Client: How does a nanobody grip a surface crowded with charged side chains that water already solvates well? My target is a dienelactone hydrolase domain-containing protein from the Terrabacteria group.

Target: MQHTAKVAVMGYCMGGALTVLAAVHVSELDAAVCWYGVPPEAAGDTSTIAIPFQGHFALNDAFFPIDQADALEAKLEAGNVTYECYRYEAQHAFGNENNDIYDPVATQQAWERSLAFLSTHLLANPTANP

Starting nanobody: EVQLAESGGGLVEPGGSLRLSCAASGRTFDILAMGWGRQAPGKQRELVATIRSSGSISYVDSVKGRFTISRDNAKNTVYLQMNSLKPEDTAVYYCNALSQRGDEPSRFSWGQGTQVTVSS

Here is the predicted structure of the unmutated complex.
Amino acid sequence: MQHTAKVAVMGYCMGGALTVLAAVHVSELDAAVCWYGVPPEAAGDTSTIAIPFQGHFALNDAFFPIDQADALEAKLEAGNVTYECYRYEAQHAFGNENNDIYDPVATQQAWERSLAFLSTHLLANPTANP
Amino acid sequence: EVQLAESGGGLVEPGGSLRLSCAASGRTFDILAMGWGRQAPGKQRELVATIRSSGSISYVDSVKGRFTISRDNAKNTVYLQMNSLKPEDTAVYYCNALSQRGDEPSRFSWGQGTQVTVSS
């Protein structure tokens, strides 16, 4: 029996912070995509992440101040993690279309980047629909 | 591309002071933050102090109250005033800049480093 399936985790806000911790602690994952969440540094050493990681962070985030994303990225770089991070002129939860702070432009960009990243890192053959 | 030039390192006795400086050149319009990291022997590089384009400032807990970061926006230069230095502050200090250009991912740029040694 062949096991070629790959597994990713994606999360938003607190789910984003948990996604980062999953990337540190869960060896069965093959990729992680985080939207506007950063866990406490004491919860895990992100420099040890061994899977491709993508982060999407809001410059004006009042719940996860952007300095936390800066520190996270510095740890990823120090660990030679395969990663890419994007910062958006937006507020926390900019991807929640049921919220007044929803930012459709930032959301579309982050979503397209998420799909492209997952296509690159999970699929033997990239999907035809980017 | 951002180029960083830092200076001001040296040997100092415990309790002494040093002032580091770092000038950024190149594509500086996309800089979101500048600051300092350090790497002590046998340890990973850690961020020490950051000043963002917004003016917000952050420090690692171990230097709060002793180190002060400041910026001269006209010169794209940041400074780190290090007071009450301890042997534990001994490290190579690296200037850094976090930038993001257009639709590209963010990037850290790092200088070549300047040695700070605190010893009697």
């Amino acid at each position: 029996m062949q096991h070629t399936a790959k597994v990713a985790v994606m999360g938003y806000c607190m789910g984003g912070a948990l996604t980062v911790l999953a990337a540190v602690h869960v060896s069965e994952l093959d990729a992680a995509v985080c939207w506007y969440g950063v866990p406490p540094e004491a919860a895990g050493d992100t420099s040890t992440i061994a899977i491709p990681f993508q982060g999407h962070f809001a410059l004006n985030d009042a719940f996860f101040p952007i300095d936390q994303a800066d520190a996270l990225e510095a740890k990823l770089e120090a660990g030679n993690v395969t990663y890419e991070c994007y910062r958006y002129e937006a507020q926390h939860a900019f991807g929640n279309e049921n919220n007044d702070i929803y930012d459709p432009v930032a959301t579309q960009q982050a979503w397209e980047r998420s799909l492209a990243f997952l296509s690159t890192h999970l699929l033997a053959n990239p999907t035809a629909n980017p | 591309e951002v180029q960083l030039a830092e200076s001001g390192g040296g040997l100092v006795e415990p309790g002494g002071s040093l002032r580091l400086s770092c000038a950024a050149s190149g594509r500086t319009f996309d800089i979101l933050a500048m600051g300092w990291g350090r790497q002590a022997p046998g340890k990973q590089r850690e961020l020490v102090a950051t000043i963002r384009s917004s003016g917000s400032i952050s420090y690692v807990d171990s230097v709060k109250g002793r180190f002060t970061i400041s910026r001269d926006n006209a010169k794209n230069t940041v400074y780190l005033q290090m007071n009450s230095l301890k042997p534990e502050d001994t490290a190579v200090y690296y200037c850094n800049a976090l930038s993001q250009r257009g639709d590209e991912p963010s990037r850290f740029s790092w200088g070549q480093g300047t040695q700070v040694t605190v010893s009697s």

Consultant: It has to compensate for the water it displaces. Here the target offers helices bearing acidic Asp67, Asp70, Glu73 and Glu77, beside a strand running from Tyr83 to Arg87. All the structures and outcomes I describe are computed predictions, untested by experiment.

Client: The starting design is our first reference. Its Leu98 rests against target Arg87, and its Glu104 grazes target Tyr86. Would Leu98Ile + Glu104Gly tighten or loosen the predicted grip?

Consultant: Loosen it. Ile98 also reaches target Asp70, but binder Gln100 loses its hydrogen bond to the target's Arg87 backbone, and binder Pro105 leaves target Glu84. Either change may unsettle their loop, CDR3.

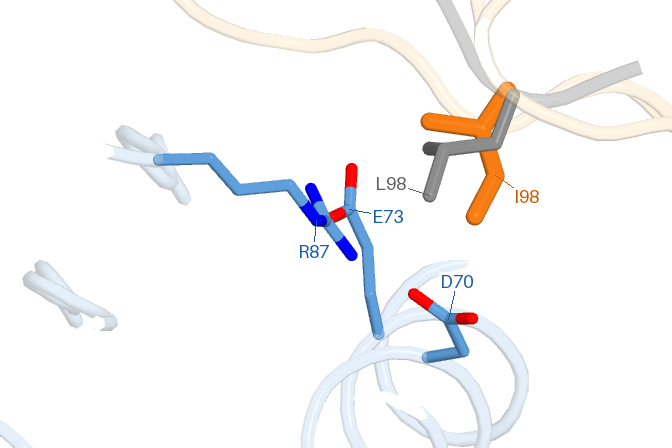
Leu98Ile near target Asp70, Glu73 and Arg87, with the old side chain gray, the new orange and target residues blue. These views use one predicted model apiece and draw its polar contacts as dashes; only those that persist from model to model count as bonds in the text.

Client: Binder Phe29, in CDR1, has no steady contact, while Phe108, in CDR3, covers target Glu73 and Ala74. Is Phe29Ser + Phe108Arg a predicted improvement?

Consultant: No, roughly equal, so the reference stays. Ser29 finds no partner. Arg108 trades the packing for a salt bridge to target Asp70, but sits near the like charge of target Arg87.

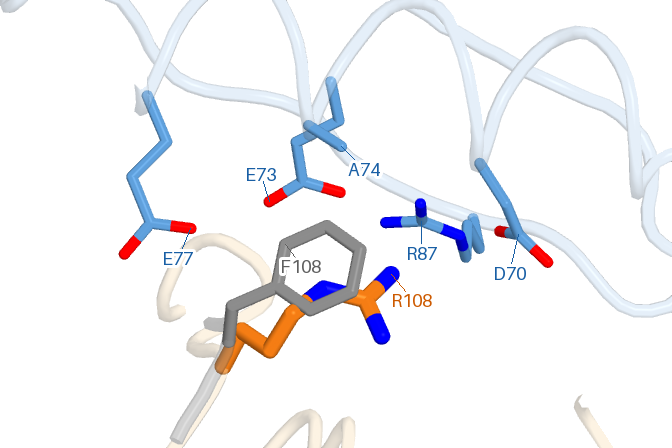
Phe108Arg near target Asp70, Glu73, Ala74 and Arg87.

Client: Binder Leu32, in CDR1, brushes target Arg87, and Ser58, in CDR2, meets target Asp67. Would Leu32Pro + Ser58Asp be preferred?

Consultant: No, the reference is predicted to bind far better. The variant has no reliable placement, so its contacts are unknown. Proline may distort CDR1, or aspartate may repel target Asp67.

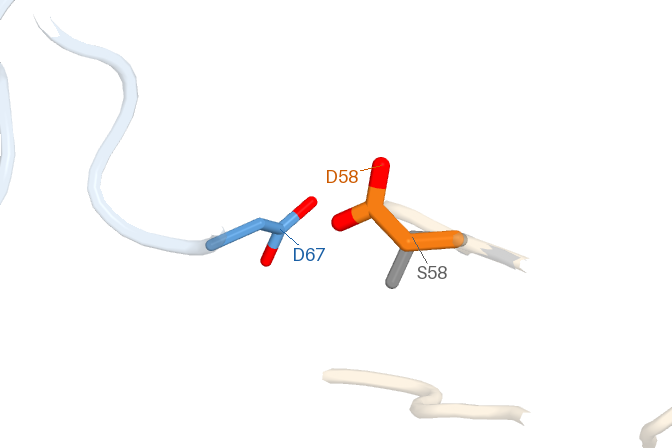
Ser58Asp overlaid on the reference pose, beside target Asp67.

Client: Binder Arg52, in CDR2, touches target Ile66 and pairs with Asp70. Binder Ser106, in CDR3, hydrogen-bonds to target Glu73, Arg87 and the Cys85 backbone. Does Arg52Asp + Ser106Pro sacrifice predicted strength?

Consultant: Yes, severely, and no convincing complex emerges. Either change could explain it: aspartate puts acid against acid, and proline lacks the hydroxyl and backbone NH that serine offers.

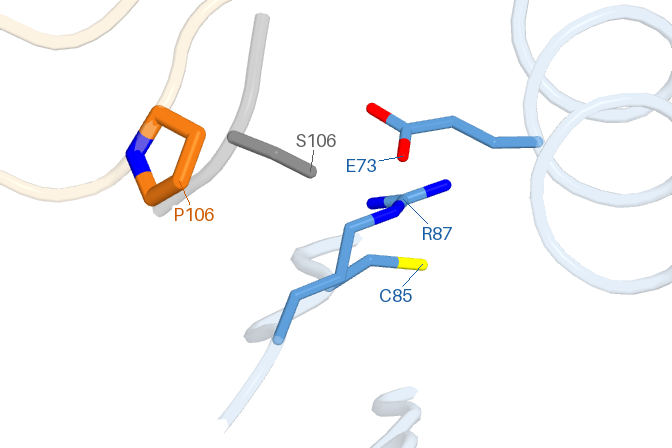
Ser106Pro overlaid on the reference pose, near target Glu73, Cys85 and Arg87.

Client: Binder Leu32 and Leu98 both border target Arg87. Would Leu32Met + Leu98Pro tighten or loosen the modelled grip?

Consultant: Loosen it greatly, leaving the docking uncertain. Proline may deform the base of CDR3, though methionine could share the blame.

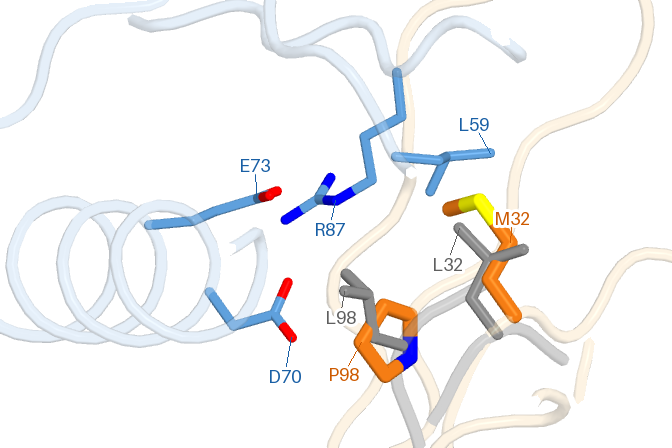
Leu32Met + Leu98Pro near target Asp70, Glu73 and Arg87.

Client: Is Arg52Ser + Ser58Leu, replacing residues that contact target Ile66, Asp67 and Asp70, expected to improve on the reference?

Consultant: No, a large step backward, with no dependable binding mode. Losing the salt bridge or pressing leucine against a carboxylate could be responsible.

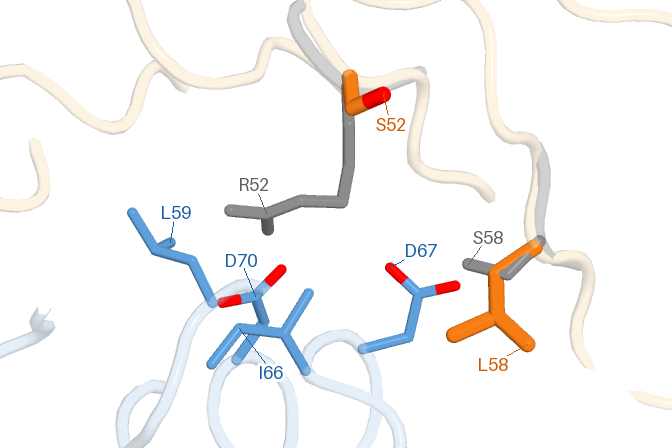
Arg52Ser + Ser58Leu overlaid on the reference pose, near target Ile66, Asp67 and Asp70.

Client: Would Phe108Gly, removing the ring over target Glu73 and Ala74, be preferred?

Consultant: No, the reference is expected to bind far better. The Gly108 backbone hydrogen-bonds to target Glu77, which apparently cannot replace side-chain packing on the helix.

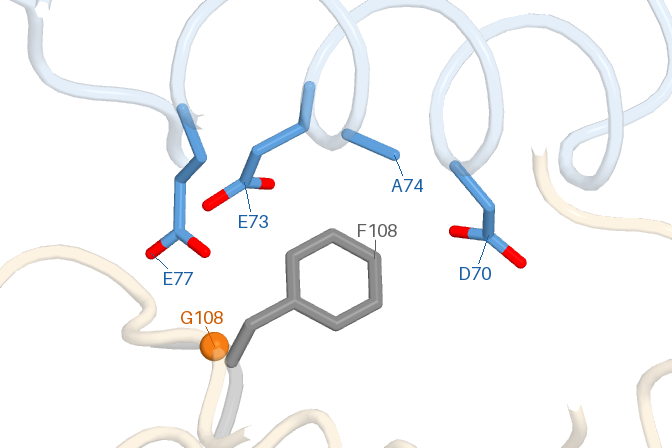
Phe108Gly near target Glu73, Ala74 and Glu77.

Client: Does Phe29Ser alone, at a position without steady target contact, sacrifice predicted strength?

Consultant: No, strength improves greatly, and this becomes the reference. Ser29 makes no steady contact either, so the contacts don't explain the gain; perhaps CDR1 settles differently. It also suggests that Phe108Arg cancels this benefit when the two are combined.

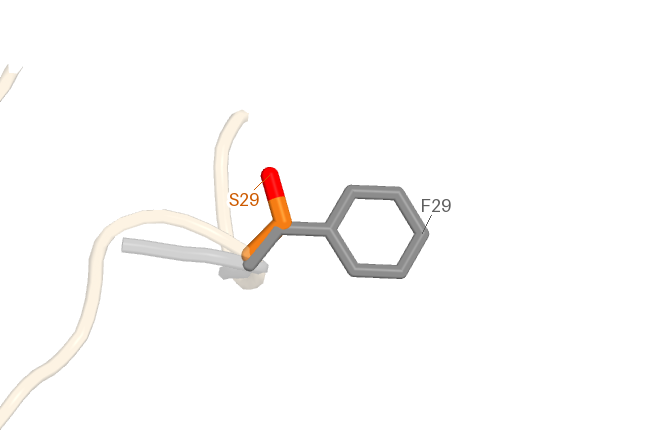
Phe29Ser, with no target residue near enough to draw.

Client: Binder Asp103, in CDR3, forms a salt bridge with target Arg113, and binder Ser106 bonds to target Glu73, Cys85 and Arg87. Would Asp103Glu + Ser106Phe tighten or loosen the computed grip?

Consultant: Loosen it sharply, with no trustworthy pose. Glutamate keeps the charge, so I suspect the bulky ring more, but this pair cannot separate them.

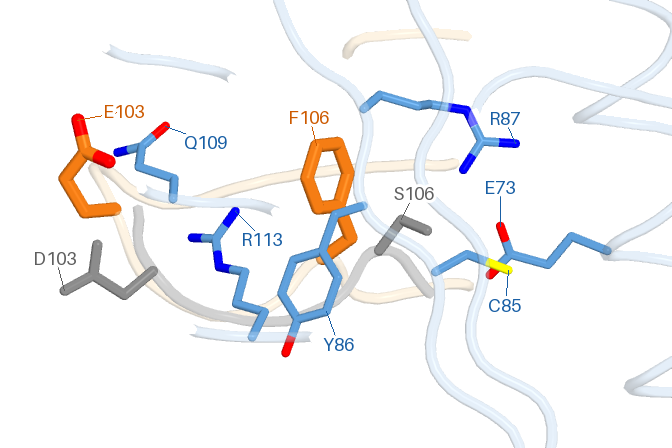
Asp103Glu + Ser106Phe overlaid on the reference pose, near target Glu73, Cys85, Arg87 and Arg113.

Client: Is Leu32Phe + Leu98Met, replacing both leucines beside target Arg87, a predicted improvement?

Consultant: No, a long step backward, and the placement is unresolved. Both replacements are hydrophobic, which suggests that shape matters at one or both positions.

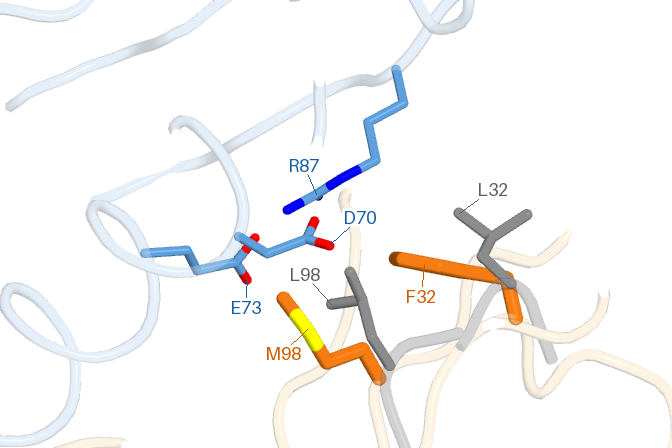
Leu32Phe + Leu98Met near target Asp70, Glu73 and Arg87.

Client: Would Leu98Asp + Asp103Asn, changing the partners of target Arg87 and Arg113, be preferred?

Consultant: No, predicted binding strongly favors the reference, and the variant has no clear pose. Aspartate may be costly to bury near the acidic helix, while asparagine cannot keep the salt bridge.

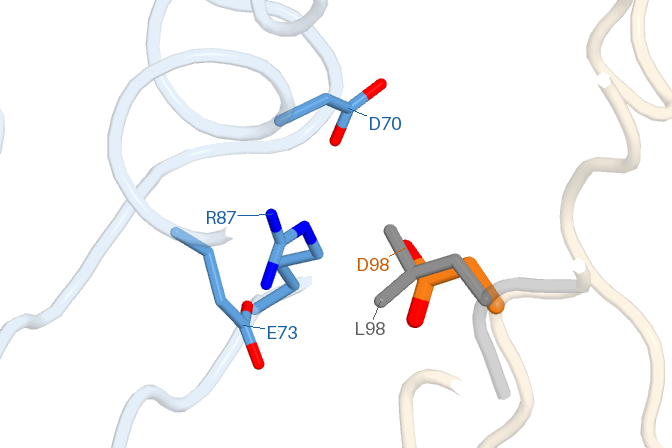
Leu98Asp overlaid on the reference pose, near target Asp70, Glu73 and Arg87.

Client: Binder Ser58 lies against target Asp67, and Arg107, in CDR3, skims target Glu73. Does Ser58Ala + Arg107Lys sacrifice strength?

Consultant: No, predicted strength is about preserved, and the reference stays. Both contacts persist, and binder Gln44 gains a hydrogen bond to target Lys75. The serine hydroxyl seems dispensable in this setting.

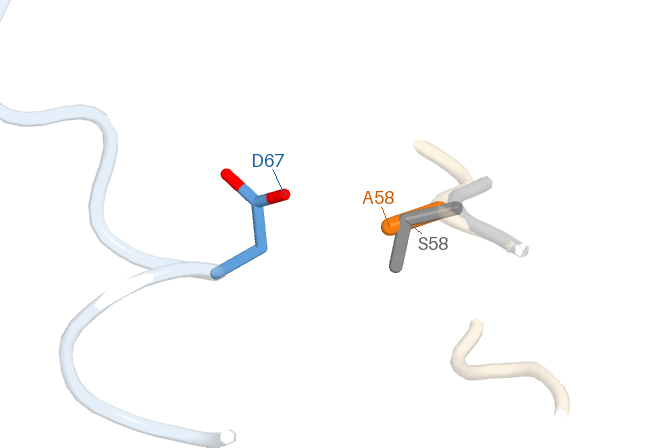
Ser58Ala beside target Asp67.

Client: Ala33 in CDR1 and Thr50 in CDR2 have no lasting target contacts. Would Ala33Tyr + Thr50Trp tighten or loosen the predicted grip?

Consultant: Tighten it, and both carry forward. Tyr33 leans on target Asp70, while Trp50 covers target Asp67 and Asp70 and hydrogen-bonds to the latter. Binder Ser58 gains a bond to target Asp67, although binder Ser106 loses one to target Arg87. The rings probably fill unused space while offering polar groups suited to acids; neither earns the credit alone.

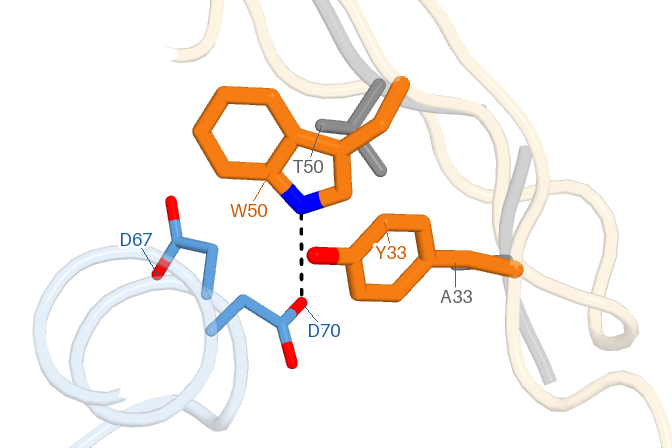
Ala33Tyr + Thr50Trp near target Asp67 and Asp70.

Client: Binder Ser106 still bonds to target Glu73 and the Cys85 backbone. Is Ser106Arg a predicted improvement?

Consultant: No, a major step backward, without a credible docking. Arginine probably cannot fit where serine tucks against the strand, consistent with the variants carrying proline or phenylalanine there.

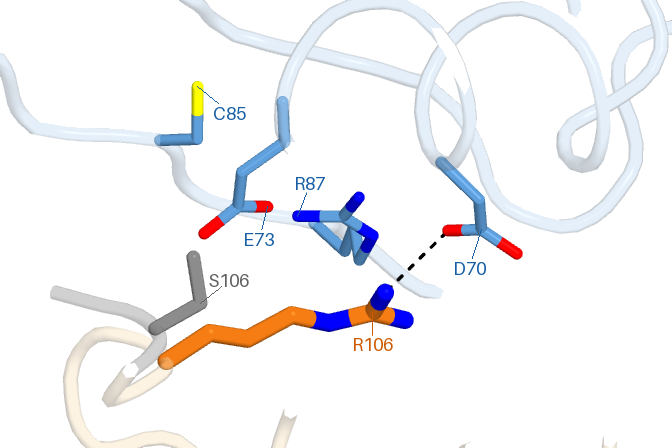
Ser106Arg near target Glu73, Cys85 and Arg87.

Client: Arg101, in CDR3, has no steady partner, and binder Phe108 now touches target Glu73, Ala74 and Glu77. Would Arg101Tyr + Phe108Leu be preferred?

Consultant: Yes, it is predicted to bind better and becomes the reference. Tyr101 remains unpartnered, and Leu108 lies against target Glu73 and Glu77. Framework Arg45 gains a salt bridge to target Glu77, and binder Ser106 regains its bond to target Arg87. Leucine may keep enough packing while making room for neighbors, though Tyr101 could contribute indirectly.

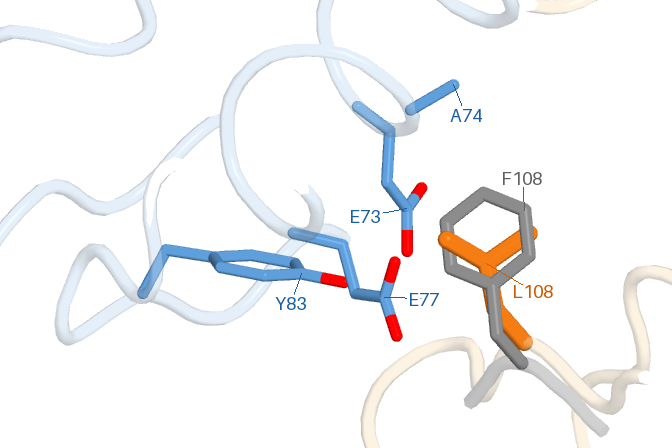
Phe108Leu near target Glu73, Ala74 and Glu77.

Client: Pro105, in CDR3, nestles against target Glu84 and Tyr86. Does Pro105Met sacrifice modelled strength?

Consultant: Yes, heavily, and no pose is secure. Proline's ring probably both fits the strand surface and shapes the loop for neighboring Ser106.

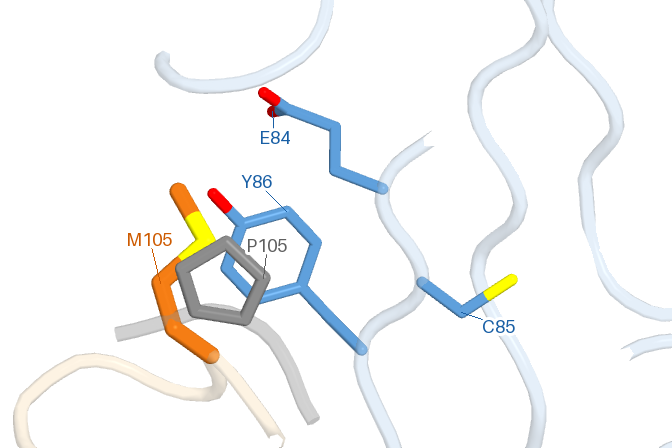
Pro105Met overlaid on the reference pose, near target Glu84, Cys85 and Tyr86.

Client: Binder Leu98 contacts target Arg87, and binder Leu108 contacts target Glu73 and Glu77. Would Leu98Tyr + Leu108Tyr tighten or loosen the expected grip?

Consultant: Loosen it. Tyr98 hydrogen-bonds to target Glu73 and Arg87, and Tyr108 to the target's Ala74 backbone. Yet binder Arg45 loses its salt bridge, Ser58 its packing on target Asp67, and Ser106 its bond to target Arg87. The larger rings seem to displace more useful interactions than they add.

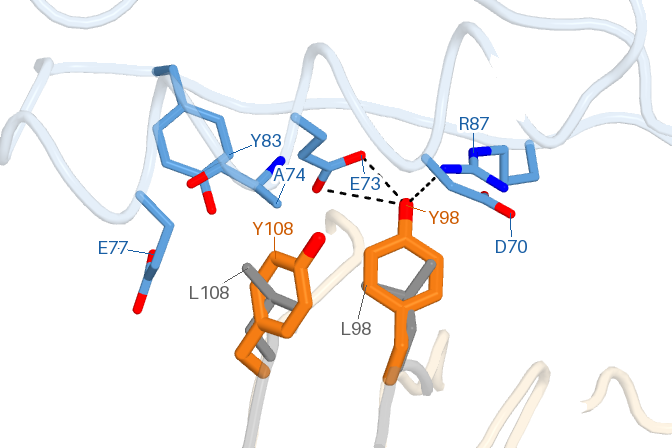
Leu98Tyr + Leu108Tyr near target Glu73, Ala74, Glu77 and Arg87.

Client: Gln100, in CDR3, lies along target Arg87 and hydrogen-bonds to its backbone. Is Gln100Arg a predicted improvement?

Consultant: No, a big step backward, with no well-defined complex. Arginine may forfeit that bond and bring two positive charges together.

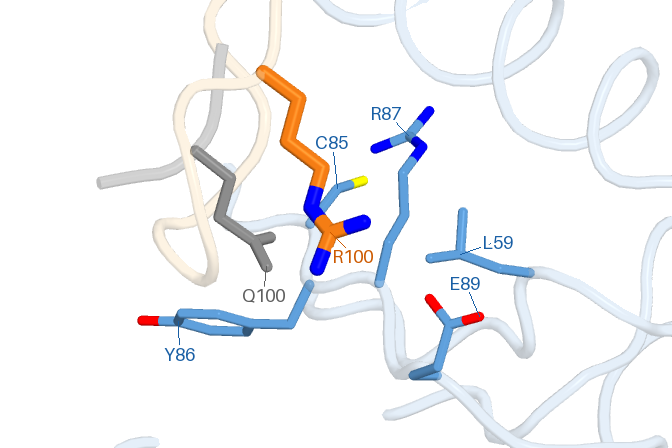
Gln100Arg near target Tyr86, Arg87 and Glu89.

Client: Which design comes out best overall?

Consultant: The one carrying Phe29Ser + Ala33Tyr + Thr50Trp + Arg101Tyr + Phe108Leu. It is predicted to bind far better than the start, with a confidently modelled interface.

Final nanobody: EVQLAESGGGLVEPGGSLRLSCAASGRTSDILYMGWGRQAPGKQRELVAWIRSSGSISYVDSVKGRFTISRDNAKNTVYLQMNSLKPEDTAVYYCNALSQYGDEPSRLSWGQGTQVTVSS

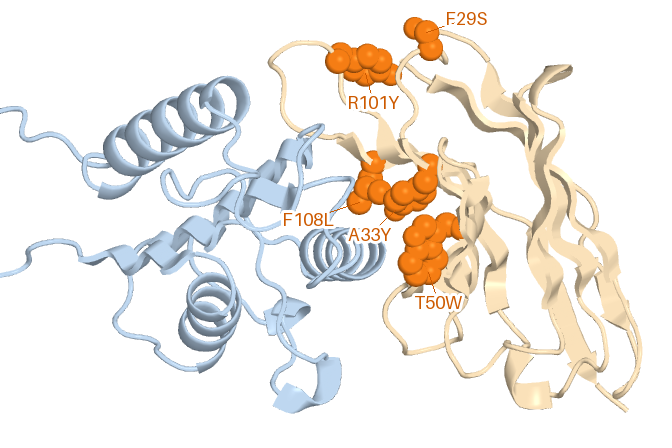
The whole final complex, with the target pale blue, the binder pale orange and side chains that differ from the start as orange spheres.

Client: So what does this target want from a binder?

Consultant: The predictions favor a CDR3 fitted closely to the target's strand: rigid Pro105 against Glu84 and Tyr86, small, polar Ser106 bonding to the Cys85 backbone, and neutral Gln100 bonding to the Arg87 backbone. They also favor keeping binder Leu32 and Leu98 beside target Arg87, and the salt bridges from binder Asp103 to target Arg113 and binder Arg52 to target Asp70, though that evidence comes from paired changes.

Along the acidic helix, they favor packing combined with polar partners: binder Tyr33 and Trp50 over target Asp70, a small residue at binder position 58, and leucine or phenylalanine at 108, with framework Arg45 and Trp110 engaging target Glu77. Away from the contacts, they prefer serine to phenylalanine at binder position 29.

They argue against arginine at binder positions 100 and 106, methionine at 105 and glycine at 108, and, less certainly, against new prolines or added acids facing the helix. On this polar surface, an extra hydrogen bond is not expected to help much if it costs existing packing or salt bridges.